# Reshaping a minibinder against a Ferroplasma zinc ribbon protein

Our target is the ChsH2 rubredoxin-like zinc ribbon domain-containing protein from Ferroplasma: MKLDEIYEEYNKHFSIGILPYTKCMNCGKVYYYPRDSCPVCGKGDLKIMQSTGHGTVYSYTKFNNGFYGIISFSEGFRAYMDISGNNPGIGMEVEIKFKKIKDNLLPYAELR

And here is our starting binder, 63 residues long: MEFDPEKFAKQFSEALEKYPELFGLNFNEKDREQLVKAFVKTAEENGGPAAEEQLEEFQDILS

Folding the sequences together gives this model.
Amino acid sequence: MKLDEIYEEYNKHFSIGILPYTKCMNCGKVYYYPRDSCPVCGKGDLKIMQSTGHGTVYSYTKFNNGFYGIISFSEGFRAYMDISGNNPGIGMEVEIKFKKIKDNLLPYAELR
Amino acid sequence: MEFDPEKFAKQFSEALEKYPELFGLNFNEKDREQLVKAFVKTAEENGGPAAEEQLEEFQDILS
């Protein structure tokens, strides 16, 4: 699967309110940001998976009138996104929601 | 530490510009620059993600 095809699949998942991630079917490495080969073993047997959307705050920074950071997901990958809620903290639980930004449905992390 | 904040900031900014949807955002140029600065500072202070792994992710996005 070519890189631009993976990006297109991610956008399709976003459009239906699903957070995708990638799993290498040879070694089991999971990761979020699209690659055309596994970052660990280099093989191209990659499958696009659907996340449960449950994670914890790995890192965050204050930005504008809100927060932005890295979420660590139960599936074992990390992703950058907006964090919604009051005073996020490292290790706090989040649930992924989707919001419309211009013409796109994009993920954000809601503090629980 | 081997963390290179200038390299990280440059690559993070480029990734945000090229594929903002993968970062859950749609930025104007000023907001992007401010976010990159704020996030790099936070990453330095909190011992951030492994720098090499993060740079490899950005390189793949930018390739």

Let's begin with the site, which is rich in aromatic residues. A binder loop carrying L22 and F23 lies against the target's Y7, Y10, F14 and Y33. The binder's second helix covers target T61, F63 and Y68, its third reaches target R35 and R78, and all three helices touch target Y80.

Every structure and outcome we discuss is computed rather than measured. Each trial mutates the current lead, meaning the best binder so far.

## Trial 1: E to S at position 21, E to Y at position 53

For binding to the target, this pair is predicted to be about neutral. In the loop, serine gives up glutamate's contact with target L106, but hydrogen bonds to target Y7 and N11 and touches F14. On helix 3, tyrosine trades a salt bridge with target R78 for packing against that arginine and target Y58. Gains and losses may cancel, and we keep the starting design.

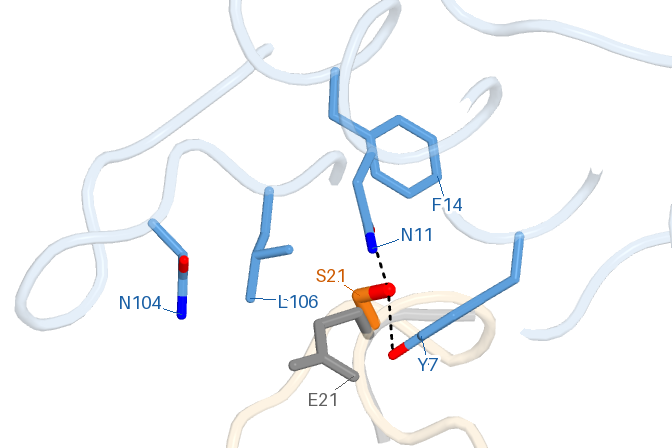
E to S at position 21, with the old side chain gray, the new one orange, and target Y7, N11, F14, N104 and L106 blue. Only one of the repeated predictions is pictured each time, with dashes for its possible hydrogen bonds; the text counts only contacts that most of the models share.

## Trial 2: E to K at position 21, N to Y at position 26, I to L at position 61

These mutations boost predicted affinity. K21 keeps the contact with target L106 and adds a hydrogen bond to target N104. Y26 also bonds to N104, extending its packing from target I101 and K102 to N104 and L106. On helix 3, L61 touches target P34 as well as Y33. Broader coverage plausibly helps, though we cannot divide the credit. All three carry forward.

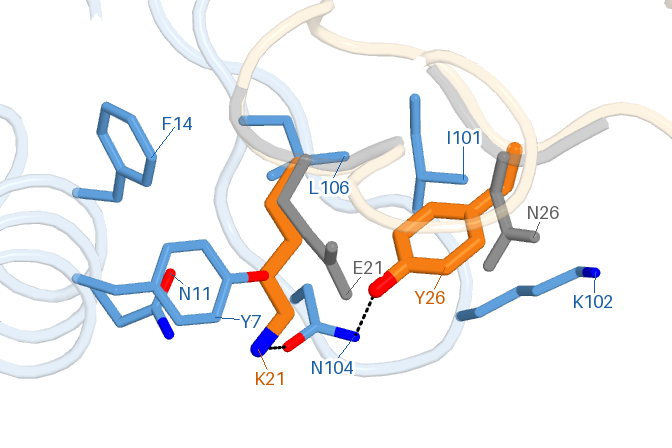
E to K at position 21 and N to Y at position 26, with target I101, K102, N104 and L106.

## Trial 3: D to E at position 31, Q to F at position 54

The computed verdict is improved binding. On helix 2, the longer E31 still rests on target F63 and now hydrogen bonds to N64. On helix 3, phenylalanine gives up glutamine's bond to the target's R78 backbone, but spreads from Y80 onto Y33, I70, R78 and A79, a largely nonpolar patch that should suit a ring. Both mutations join the current lead.

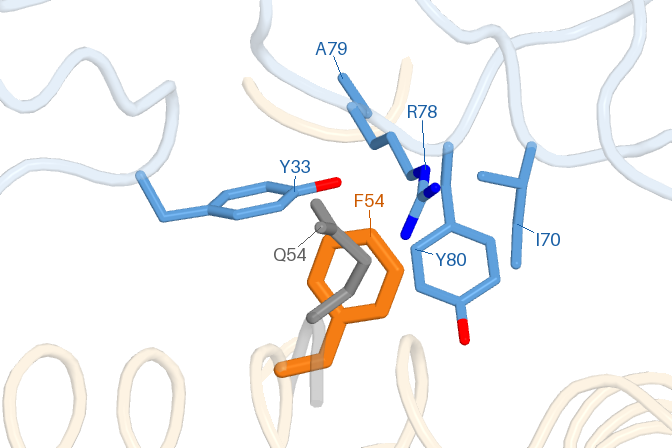
Q to F at position 54, with target Y33, I70, R78, A79 and Y80.

## Trial 4: E to T at position 31, L to M at position 61

The modelled outcome for target engagement is a large loss. Threonine keeps the contact with target F63 but loses the N64 hydrogen bond, perhaps for lack of reach. Position 61 shifts from target P34 to Y33, and several binder loop contacts disappear. New hydrogen bonds to target T61 apparently cannot compensate, so neither mutation stays.

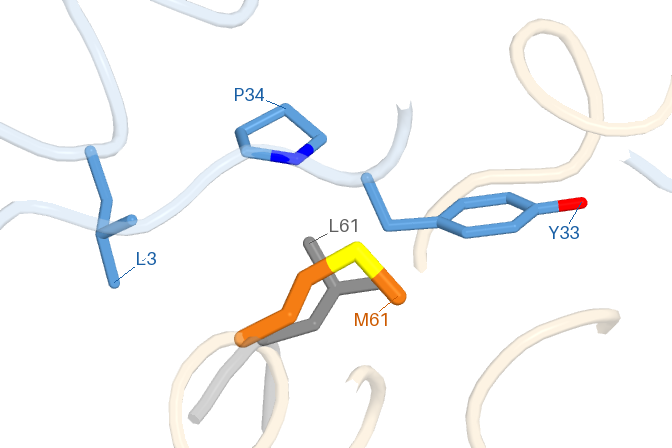
L to M at position 61, with target L3, Y33 and P34.

## Trial 5: E to M at positions 53 and 56

This variant is expected to bind more tightly than the current lead, and replaces it. Position 53 only grazes target K29 and R78, before and after. Position 56 goes from brushing target R35 to making a backbone hydrogen bond with it. That bond may help, but these small changes explain the gain only partly.

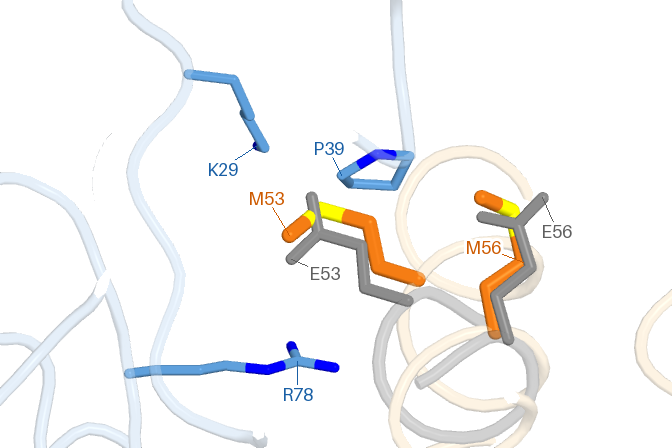
E to M at positions 53 and 56, with target K29, P39 and R78.

## Trial 6: A to K at position 38, S to Q at position 63

What this variant does to predicted binding is reduce it sharply. Like alanine, K38 sits against target T61. It adds a bond to the target's K62 backbone, while binder Q34 loses its own bond there and its contact with target F63. The binder's last residue, 63, has no stable contact either way, so suspicion falls on the bulky lysine. We keep neither.

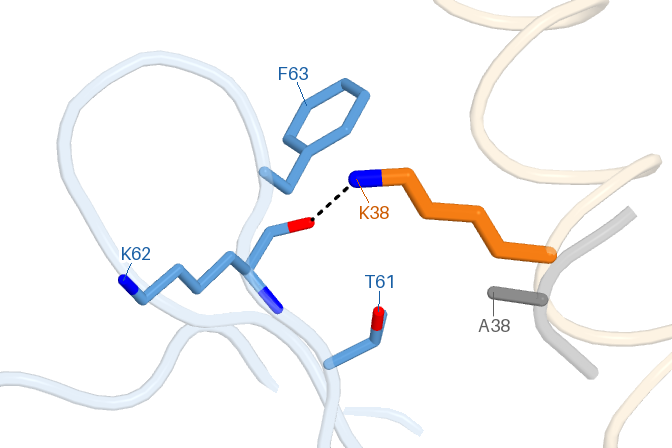
A to K at position 38, with target T61, K62 and F63.

## Trial 7: G to Y at position 24, A to T at position 38, F to D at position 54

For binding, this trio is predicted to be severely detrimental, and we drop it. The variant cannot be placed reliably on the target, so its contacts are unknown. In the current lead, G24 skims target I101, L106 and P107, A38 meets target T61, and F54 meets target R78. Enlarging the small residues or losing the ring could each be responsible.

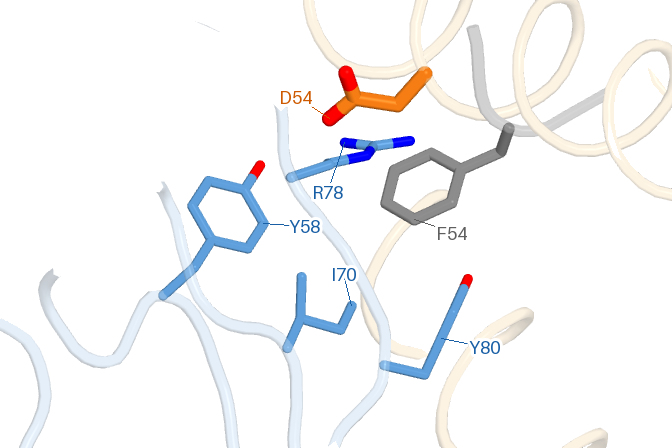
F to D at position 54, with the variant laid onto the earlier design's pose beside target Y58, I70, R78 and Y80.

## Trial 8: T to V at position 42, M to E at position 53

These mutations raise computed affinity. On helix 2, valine replaces threonine's hydrogen bond to target S59 with packing from a similarly shaped side chain. The restored E53 now forms salt bridges with target K29 and R78, which methionine hardly reaches. Glutamate makes only glancing contact there going into trial 5, so its value probably depends on its surroundings. Both carry forward.

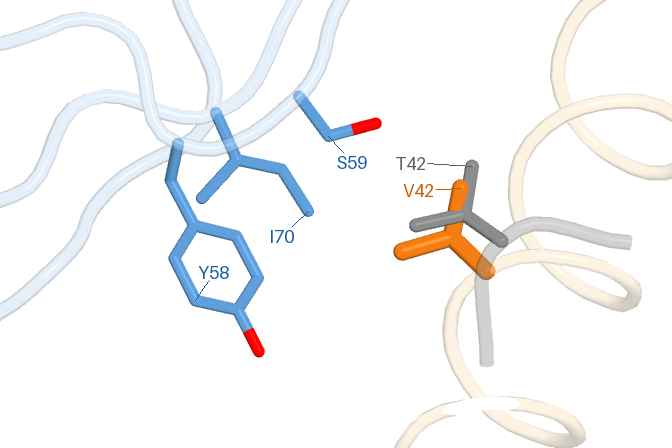
T to V at position 42, with target Y58, S59 and I70.

## Trial 9: A to K at position 38, S to Q at position 63

On the updated lead, the predicted verdict on this pair is again greatly reduced binding. Position 38 touches target T61 before and after, and binder position 63 still finds no steady partner. The contacts do not explain the loss, and the current lead stands.

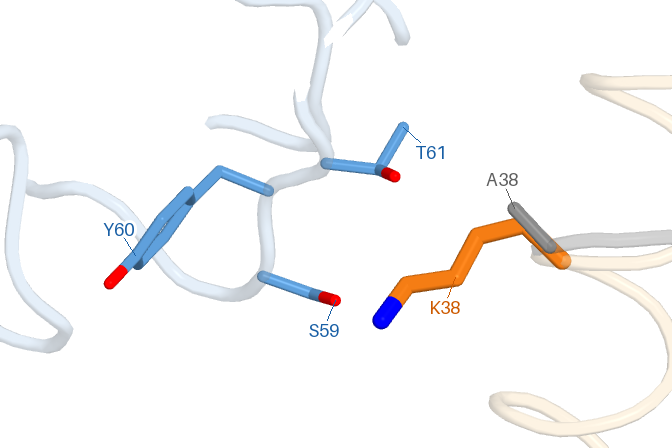
A to K at position 38, with target S59, Y60 and T61.

## Trial 10: A to K at position 38, F to Q at position 39

The computed outcome is a heavy loss of engagement. K38 trades packing on target T61 for a bond to the K62 backbone. Binder F39 spans target T61, Y68, G69, I70 and Y80, whereas glutamine reaches only Y80, with a hydrogen bond. Binder F23 also loses its backbone bond to target Y68. Removing the ring probably hurts, but the lysine is already suspect. Both are discarded.

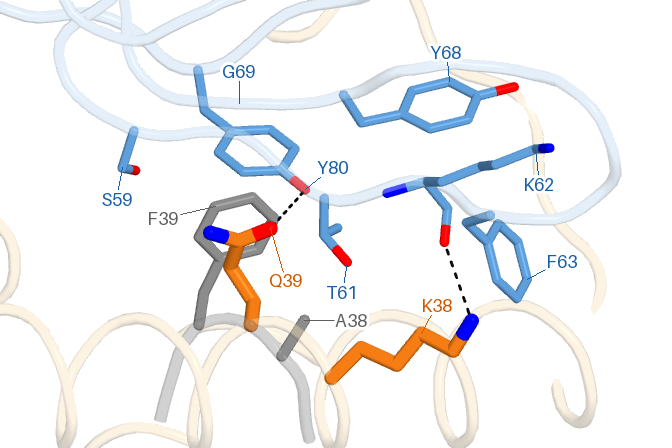
F to Q at position 39 and A to K at position 38, with target T61, K62, Y68, G69 and Y80.

## Trial 11: L to A at position 35, F to Y at position 58

This variant is expected to bind far less tightly than the current lead. On helix 2, alanine retains target F63 but loses leucine's contact with Y68. On helix 3, the new tyrosine leaves target Y33 and Y80 and merely brushes R35. Its hydroxyl may fit poorly between those rings, or the shorter residue 35 may leave a gap. Neither stays.

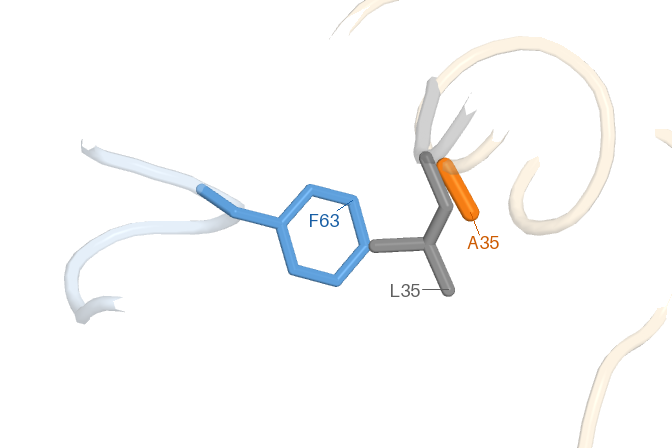
L to A at position 35 beside target F63, with the old binder laid onto the new pose.

## Trial 12: K to Y at position 21, L to M at position 22, G to V at position 24

What these loop mutations do to modelled binding is cut it drastically, and we set them aside. No trustworthy placement emerges, so we can only consider what is at risk: K21's bond to target N104, and L22's fit among target Y7, Y10, F14, Y33 and P34. As in trial 7, G24 is replaced, hinting that the loop needs glycine's backbone freedom.

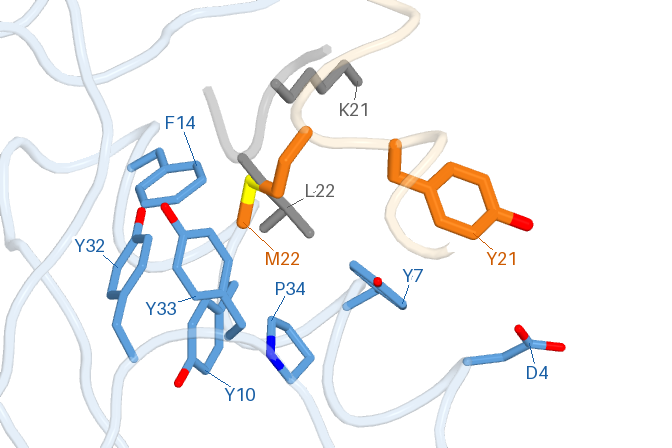
L to M at position 22 and K to Y at position 21, with target Y7, Y10, F14, Y33 and P34.

## Trial 13: Y to N at position 26, E to D at position 31

For binding, restoring these two starting residues is predicted to be strongly detrimental. D31 preserves both the packing on target F63 and the bond to N64. N26, however, loses the bond to target N104 and scarcely reaches I101 and K102. That points toward the missing tyrosine, without isolating it. The current lead stands.

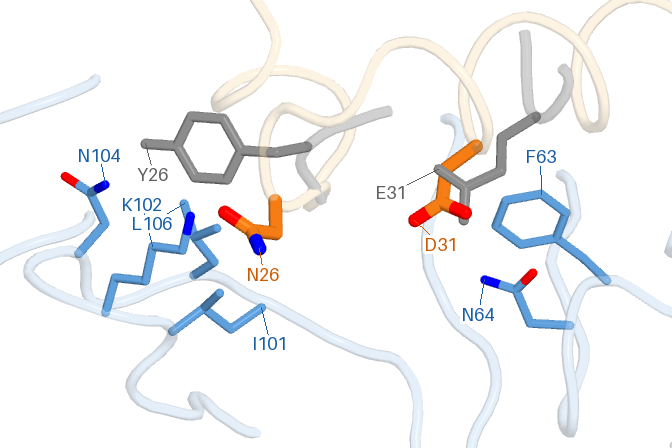
Y to N at position 26 and E to D at position 31, with target F63, N64, I101, K102 and N104.

## Trial 14: Y to D at position 26, A to T at position 38

These mutations badly compromise predicted affinity. D26 gains a salt bridge with target K102 but loses tyrosine's contacts with I101 and N104. T38 still meets target T61, while its helix neighbours Q34 and V42 each lose a contact. The new charge pair seems insufficient to offset these losses, and we keep neither mutation.

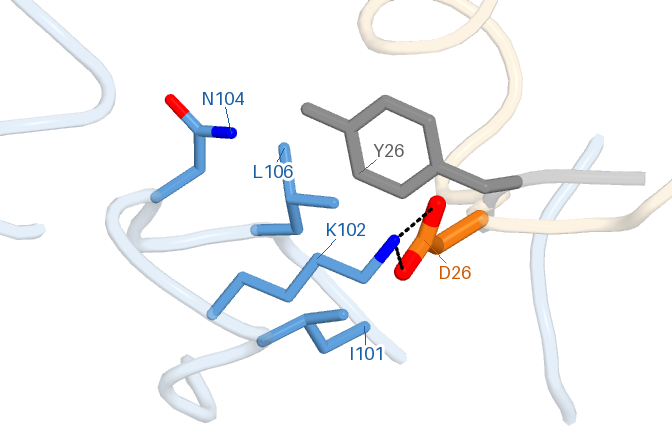
Y to D at position 26, with target I101, K102, N104 and L106.

## Trial 15: E to Y at position 53, F to L at position 54

The modelled verdict is reduced binding. Uncharged Y53 forfeits the salt bridges to target K29 and R78. F54 leans on that same arginine, but the smaller leucine finds no lasting contact. Either change could loosen helix 3, and neither carries forward.

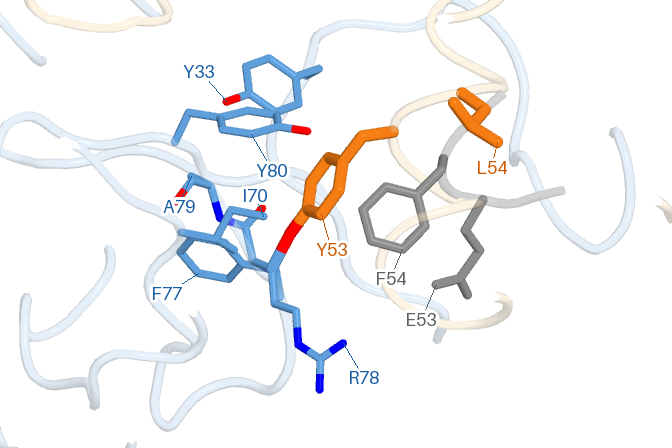
E to Y at position 53 and F to L at position 54 near target Y33, I70, R78 and Y80, with the old binder laid onto the new pose.

## Trial 16: F to M at position 12, Y to R at position 19

The predicted outcome for engagement is a large loss. On helix 1, methionine loses phenylalanine's contact with target Y80. In the loop, arginine replaces tyrosine's packing against target Y7 with a hydrogen bond. Flexible chains may support this aromatic surface less well than rings do, and the current lead stays.

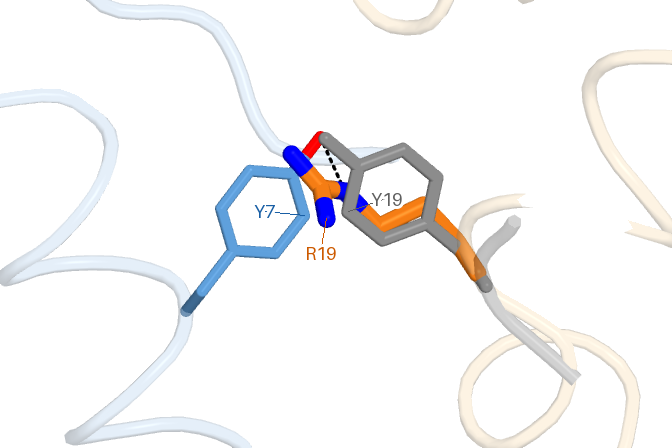
Y to R at position 19, with target Y7.

## Trial 17: F to L at position 12, E to D at position 53

This variant is expected to bind less tightly than the current lead. L12 maintains contact with target Y80, but D53 loses the salt bridges to target K29 and R78. Aspartate has the same charge and is one carbon shorter, so reach is a plausible explanation. We retain neither.

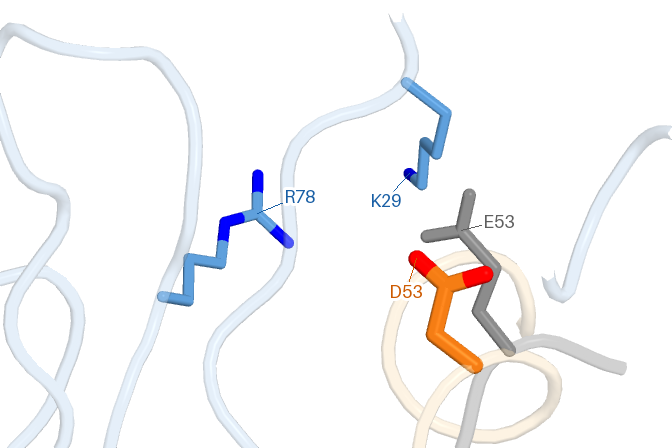
E to D at position 53, with target K29 and R78.

## Trial 18: K to L at position 21, L to R at position 25, E to L at position 57

What this variant does to computed binding is weaken it greatly. L21 stays against target N104 and L106 but lacks lysine's hydrogen bond. R25 keeps leucine's contacts with target F63 and Y68 and forms a salt bridge with D82. On helix 3, L57 only skims target Y33, where glutamate packs. Lost contacts or the cost of burying arginine may outweigh the bridge, and all three are dropped.

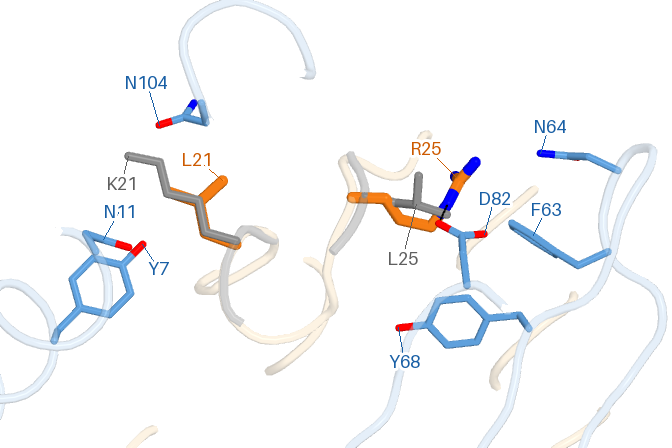
L to R at position 25 and K to L at position 21, with target F63, Y68, D82 and N104.

## The final design and what the target wants

The best design comes from trial 8: MEFDPEKFAKQFSEALEKYPKLFGLYFNEKEREQLVKAFVKVAEENGGPAAEEFLMEFQDLLS

It differs from the start by K21, Y26, E31, V42, F54, M56 and L61. It is predicted to bind far better, with a confidently modelled interface.

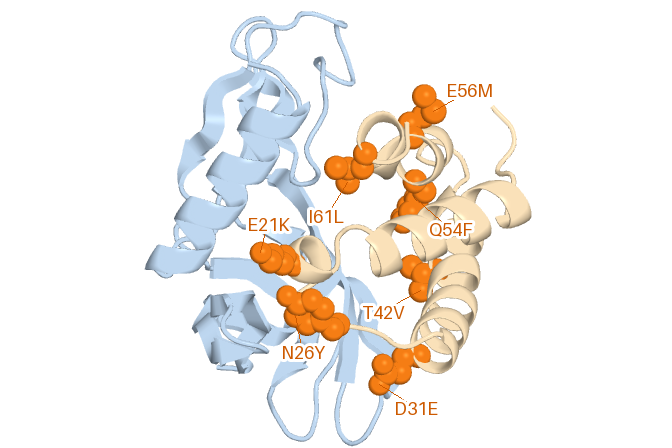
The final complex, with the target pale blue, the binder pale orange, and side chains that differ from the start as orange spheres.

So what should we take away? Since mutations always come in groups here, preferences at single positions are inferences. The predictions favor broad hydrophobic coverage of the target's aromatic surface. Binder Y19 and L22 cover target Y7, binder L25, F27 and L35 cover target F63 and Y68, and binder F12, F23, F39 and F58 surround target Y80. Binder V42, F54 and L61 extend that packing.

Around it, they favor polar groups with enough reach: binder K21 and Y26 for target N104, binder E31 for target N64, and binder E53 for target K29 and R78.

Finally, they favor keeping glycine at binder position 24 and alanine at 38. They argue against enlarging those two, shortening the side chains that span the interface, or giving up aromatic packing for a single hydrogen bond or salt bridge.